# Editing a nanobody against a Clostridium bacteriophage head-tail adaptor

The starting design was a 118-residue nanobody set against a bacteriophage head-tail adaptor from Clostridium. All structures and binding outcomes here were computed, and none was measured. Numbering runs sequentially along each chain, without an antibody numbering scheme.

Target: MDLNTRIDFIIEKNITDEDGFDISTKEVVYSCWANRKVLSASKEFLSSGTDNYKEVVSFGVRYCPFTSELDSLSYKIKHKGKTYNIIQVDDTSKDFIYFKGENVNGQ

Starting nanobody: QVQLVESGGGLVRPGGSLRLSCAASGSSLRFDIMGWYRQAPGKQRELVARILYGGAAFYADSVKGRFTISRDNAKNAVYLQMNSLKPEDTAVYYCNAISVRGTSRDYWGQGTQVTVSS

Folding the sequences together gives this model.
Amino acid sequence: MDLNTRIDFIIEKNITDEDGFDISTKEVVYSCWANRKVLSASKEFLSSGTDNYKEVVSFGVRYCPFTSELDSLSYKIKHKGKTYNIIQVDDTSKDFIYFKGENVNGQ
Amino acid sequence: QVQLVESGGGLVRPGGSLRLSCAASGSSLRFDIMGWYRQAPGKQRELVARILYGGAAFYADSVKGRFTISRDNAKNAVYLQMNSLKPEDTAVYYCNAISVRGTSRDYWGQGTQVTVSS
Repeated sequence: MDLNTRIDFIIEKNITDEDGFDISTKEVVYSCWANRKVLSASKEFLSSGTDNYKEVVSFGVRYCPFTSELDSLSYKIKHKGKTYNIIQVDDTSKDFIYFKGENVNGQ
Repeated sequence: QVQLVESGGGLVRPGGSLRLSCAASGSSLRFDIMGWYRQAPGKQRELVARILYGGAAFYADSVKGRFTISRDNAKNAVYLQMNSLKPEDTAVYYCNAISVRGTSRDYWGQGTQVTVSS
């Protein structure tokens, strides 16, 4: 398996700005080499007349103490400006962990 | 209310060692991510080291091999053993803790001064 692209594991956290408003910010927790494989990409037409794009990607990374501690509850994956929600973690291999990520509308 | 209190800073000669400690008070929260940042005068705050709940650790390149982060989950405490200190390590060191359960929120300590000077 070729680990030929960089990904970031991020958290989204709330901070309070100077005016007392809560704002969301993203922080990189860990970065590593990954294998990226698109599992599906689809376009949906919403009843509101807008389009919705979903992309599901498998990110395979080396098993290590750090990657073995990452879960889907509050971590997301960022790759080339896109943010993926982790919807499945497959840690059954001793060599690699696979994160299934979902991105909506290229965000 | 959560408070993080750093200790262990001080003045030390080049090549010396210090151990920083940070403990959380006023909360039974689980801190999934704990770490140390530093800020030298006129520079941006930078990550020094980070440790996950299970003990997996990350280090800035500038401190690898010299600094060791550890944590005591029962005490909600995080530690930074700093060996082979250099003048460029001079900074205010800040403890940071992040709970990722529910709405993610981070907490910061007030900072402790570390000065490495001959």

The nanobody's CDR2 lay against a target helix. L52 packed on the target's F66 and E69, while the backbone of G54, G55 and A56 hydrogen-bonded to E69. On a neighbouring target strand, E27 formed a salt bridge with the nanobody's R50 and a hydrogen bond with its framework residue Y37. CDR1 brought I33 against the target's I11 and V29, and CDR3 covered I11, K13, N14 and S74.

Each mutant was compared with the working design, meaning the best one up to that point.

## A to Q at position 57 and F to I at position 58

Both original CDR2 residues only grazed the target's F66. The double mutant ranked about level with the working design and was set aside. Q57 remained peripheral, while I58 packed on F66 and the nanobody's T103 met the target's N14. Added contact alone brought no predicted gain.

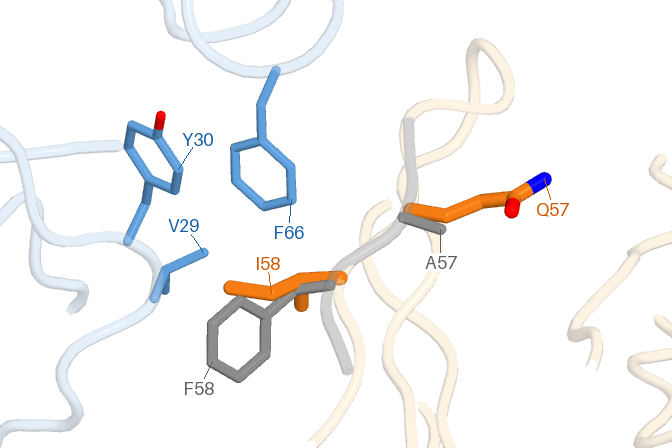
Positions 57 (A to Q) and 58 (F to I) near V29, Y30 and F66, with old side chains gray, new ones orange and target residues blue. The close-ups each come from a single predicted structure, whose polar contacts are dashed; the text follows the consensus of the predictions, so the two can differ.

## L to V at position 52

L52 in CDR2 rested on the target's F66 and E69. Shortening it was predicted to weaken binding, and the edit was dropped. The mutant had no reliable pose, so its contacts could not be read. Valine may fill this space less well than leucine.

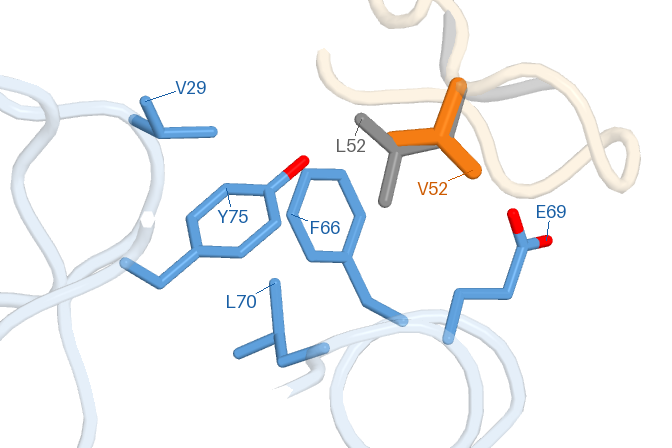
L to V at position 52, overlaid on the earlier pose near F66, E69 and L70.

## A to R at position 56 and V to I at position 100

A56 in CDR2 packed on the target's P65, F66 and E69, and V100 in CDR3 touched I11 and S74. The pair was expected to reduce affinity and was discarded. No dependable pose emerged. Arginine might have crowded the helix, but the two edits could not be judged separately.

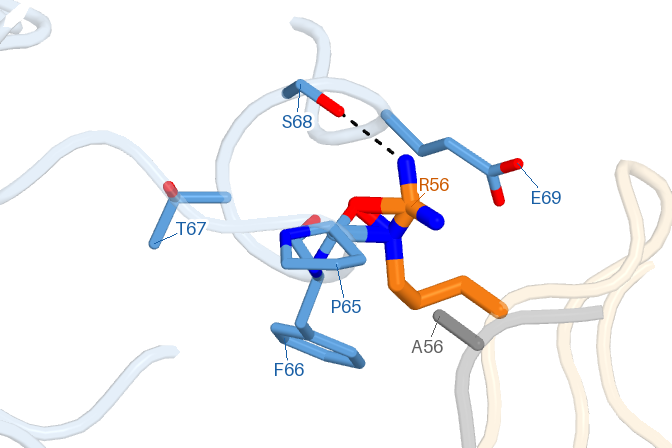
A to R at position 56 beside target residues P65 to E69.

## G to K at position 54

G54 in CDR2 reached the target's E69 only through a backbone hydrogen bond. The lysine mutant was predicted to bind more tightly and became the working design. K54 kept that bond and packed against E69, and the nanobody's Y53 added its own backbone bond to the same glutamate. The extra contact probably helped, as might positive charge near an acid, although no salt bridge appeared.

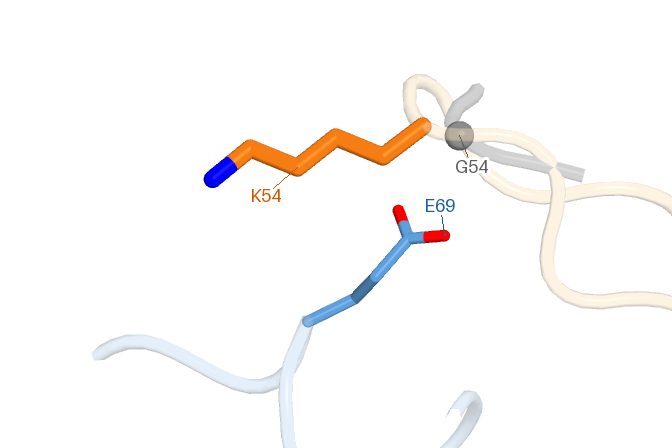
G to K at position 54 beside the target's E69.

## D to W at position 106

D106 in CDR3 packed on the target's K13 and formed a salt bridge with it, but also lay near the similarly charged E27. With tryptophan the design ranked lower, so aspartate stayed. W106 packed on I11, K13 and E27, while the nanobody's I33, A56 and S104 lost some packing. The salt bridge was apparently worth more than a larger surface and relief from repulsion.

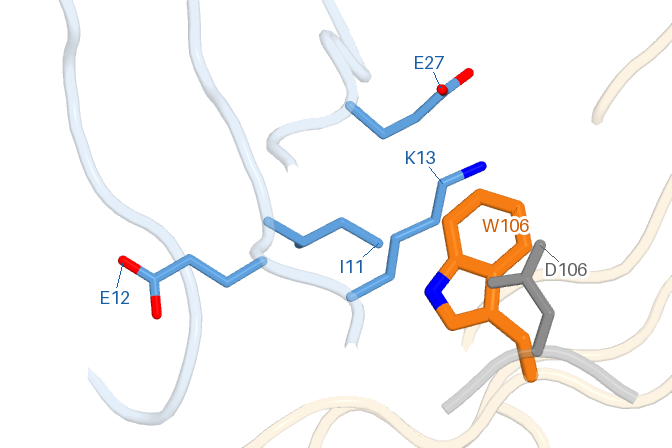
D to W at position 106 near the target's I11, K13 and E27.

## R to P at position 105

R105 in CDR3 lightly brushed the target's K13, N14, T16 and D22. Proline was expected to reduce affinity and was not kept. P105 only skimmed K13. New hydrogen bonds formed elsewhere, but the nanobody's S104 lost its backbone bond with N14, and both S104 and D106 stopped packing on K13. Proline restricts the backbone and may have pulled this stretch out of alignment.

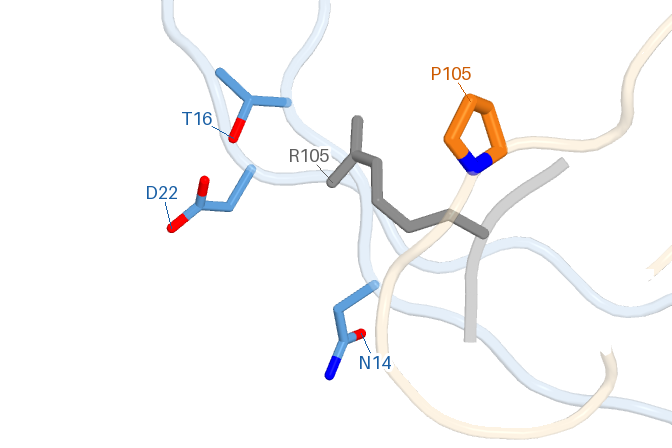
R to P at position 105 near the target's N14, T16 and D22.

## A to L at position 56 and T to V at position 103

A56 sat against the target's P65, F66 and E69, whereas T103 in CDR3 had no consistent partner. Predicted affinity was essentially unchanged, and neither edit was carried forward. L56 preserved alanine's contacts and V103 packed on N14. Gains elsewhere, including a bond from the nanobody's K54 to the target's S68 backbone, may have been offset by losses such as Y37's bond to E27.

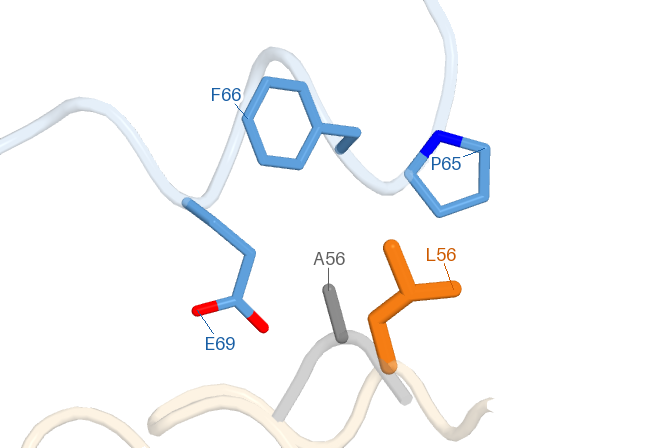
A to L at position 56 against the target's P65, F66 and E69.

## R to K at position 50

R50 in CDR2 formed a salt bridge with the target's E27. The lysine version ranked about the same, leaving arginine in place. K50 gave up the bridge, but hydrogen-bonded to the backbone of V28 and V29 and packed on V29. Either long, positive side chain seemed able to find partners along this strand.

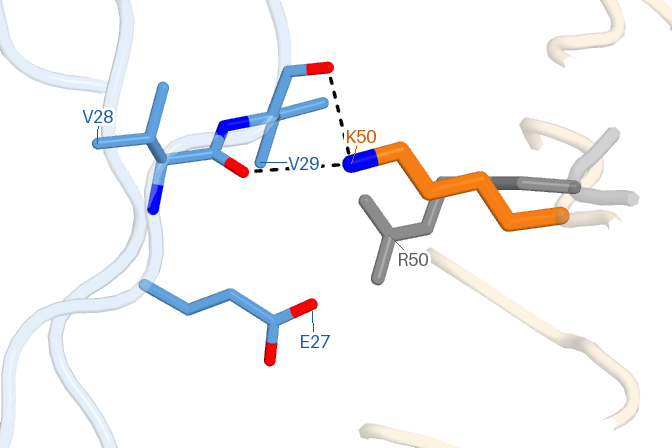
R to K at position 50 beside the target's E27, V28 and V29.

## Y to N at position 53 and G to Y at position 55

Both CDR2 residues made backbone hydrogen bonds to the target's E69. Together the edits were predicted to weaken binding sharply, and they were rejected. The complex could not be modelled with confidence. Glycine allows backbone angles that tyrosine disfavors, so the turn may have been distorted, though losing Y53 could also have mattered.

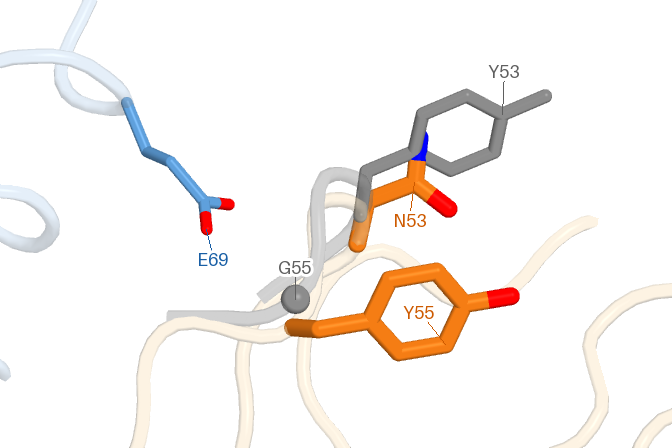
Y to N at position 53 and G to Y at position 55 near the target's E69.

## F to I at position 58 and V to L at position 100

In the working design, F58 now packed on the target's F66, and V100 on S74. This combination was expected to enhance affinity, and both edits joined K54. I58 contacted Y30 as well as F66. L100 packed on I11, S74 and Y75, and its backbone hydrogen-bonded to S74. Nearby, the nanobody's I33 traded I11 for Y75, and Y53 lost its bond to E69. Better hydrophobic fit was a plausible cause, but neither edit was tested alone.

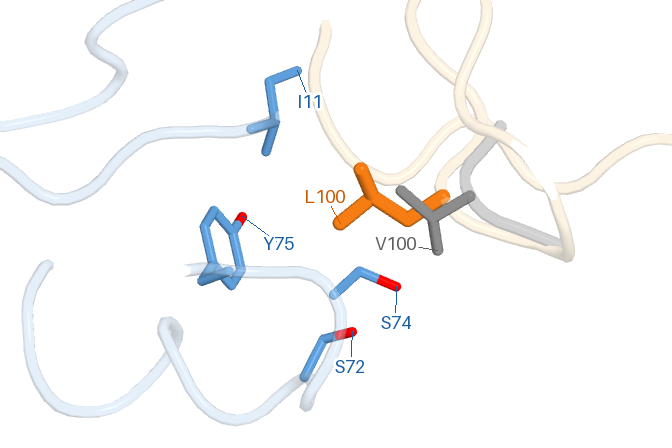
V to L at position 100 among the target's I11, S74 and Y75.

## S to Y at position 104

S104 in CDR3 packed on the target's K13 and paired backbone to backbone with N14. The tyrosine mutant was predicted to bind more weakly, so serine was retained. Y104 touched I11 and K13 but lost the pairing, while the nanobody's L100 lost its bond to S74 and its contact with Y75. The bulky ring probably displaced the loop.

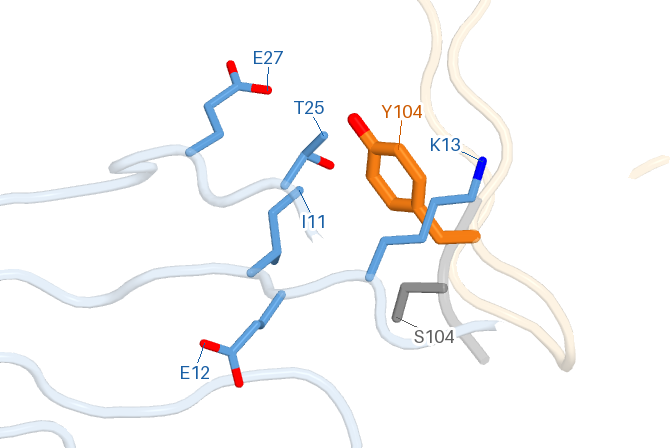
S to Y at position 104 near the target's I11, K13 and E27.

## K to F at position 54 and L to I at position 100

K54 packed on and hydrogen-bonded to the target's E69, and L100 engaged I11, S74 and Y75. The mutant ranked far lower, and the working design stood. F54 kept lysine's contacts, and I100 kept the packing but lost the backbone bond to S74. So small a difference hardly explained the drop. Lost positive charge or isoleucine's branching near the backbone could each have contributed.

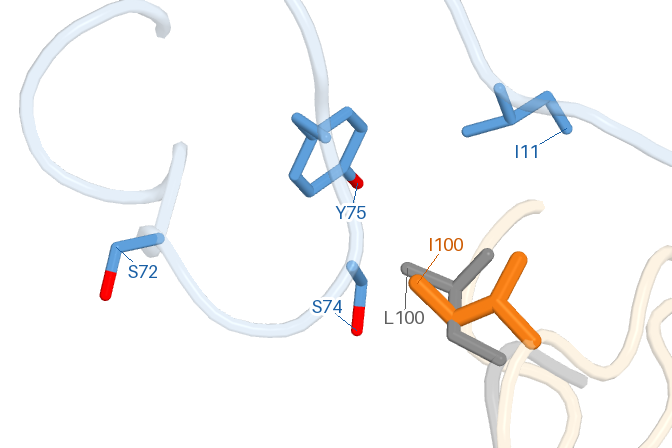
L to I at position 100 among the target's I11, S74 and Y75.

## R to D at position 50

R50 by now combined its salt bridge to the target's E27 with backbone bonds to V28 and V29 and packing on V29. Aspartate was expected to reduce affinity greatly and was discarded. No trustworthy pose was found. Unlike lysine, a short acid would probably repel E27 and could not donate hydrogen bonds to the strand.

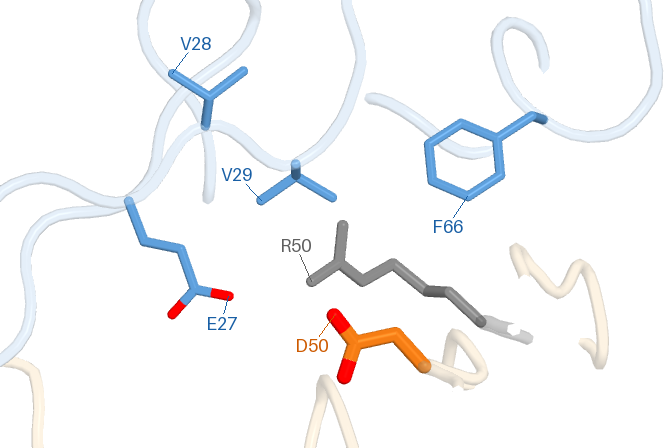
R to D at position 50 near the target's E27, V28 and V29.

## A to G at position 56

A56 packed on the target's P65, F66 and E69, with a backbone bond to E69. Removing its methyl group was predicted to strengthen binding, and G56 entered the working design. Glycine kept only the backbone bond. The nanobody's Y53 regained its bond to E69 and R50 reached F66, although L100 lost its bond to S74. Since leucine had brought no gain in an earlier pair, flexibility in this turn may matter more than side-chain packing.

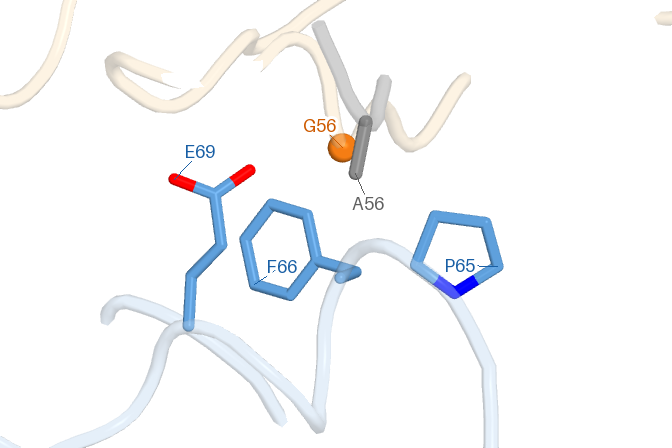
A to G at position 56 beside the target's P65, F66 and E69.

## L to I at position 52

L52 still lay against the target's F66 and E69. Its isomer was predicted to bind much more weakly and was not adopted. I52 added contact with L70, and the nanobody's R101 formed a salt bridge with D71. However, Y37 lost E27, R50 lost V28, and I33 left V29 while gaining I11. The different branching may have shifted the nanobody on the strand.

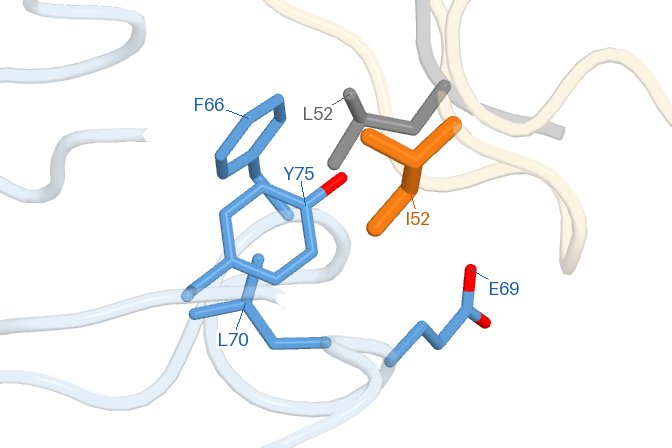
L to I at position 52 near the target's F66, E69 and L70.

## L to V at position 52, alongside K54, G56, I58 and L100

Valine again replaced the leucine that packed on the target's F66 and E69, now in the updated working design. It ranked far lower, and leucine remained. V52 touched the same residues, but the nanobody's Y53 and K54 lost their backbone bonds to E69. Valine and isoleucine both branch next to the backbone, which may be why neither suited this site.

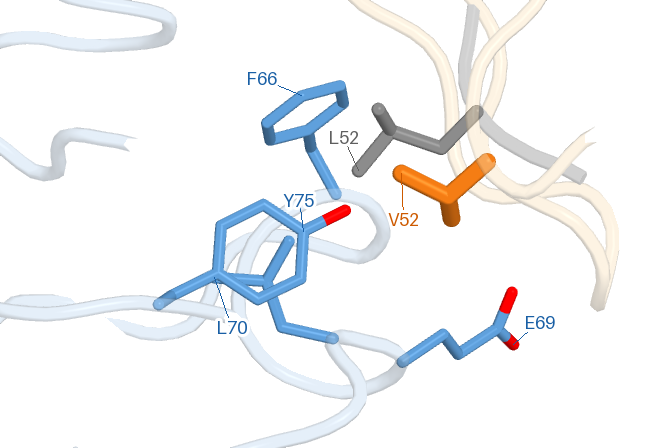
L to V at position 52 near the target's F66, E69 and Y75.

## What this target wants from a binder

The best design carried G to K at position 54, A to G at position 56, F to I at position 58 and V to L at position 100. It ranked far above the start, with a confidently predicted interface.

Final nanobody: QVQLVESGGGLVRPGGSLRLSCAASGSSLRFDIMGWYRQAPGKQRELVARILYKGGAIYADSVKGRFTISRDNAKNAVYLQMNSLKPEDTAVYYCNAISLRGTSRDYWGQGTQVTVSS

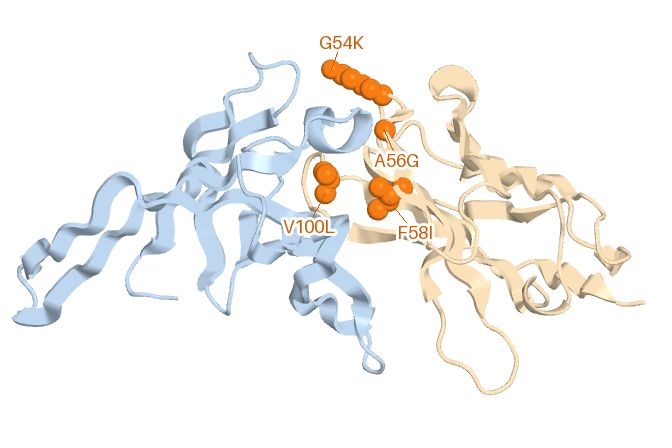
The final complex, with the target pale blue, the nanobody pale orange and the changed side chains as orange spheres.

At the target's helix, the predictions favor a CDR2 turn whose backbone, from positions 53 to 56, hydrogen-bonds to E69. Lysine suits position 54 and glycine position 56, while leucine at position 52 packs on F66. Binder position 50 needs a long, positive side chain facing the target's E27 to V29. The pair I58 and L100 supplies hydrophobic contact with the target's Y30 and F66 and with I11 and Y75, respectively.

In CDR3, the predictions favor a small S104 paired with the target's N14 backbone and an acidic D106 facing K13. They also favor keeping R105, which in the final model hydrogen-bonded to the target's T16 and formed a salt bridge with D22.

They argue against an acid at binder position 50, valine or isoleucine at 52, large aromatics at 104 or 106, and proline at 105. They also disfavor N53 with Y55, F54 with I100, and R56 with I100, each tested only as a pair.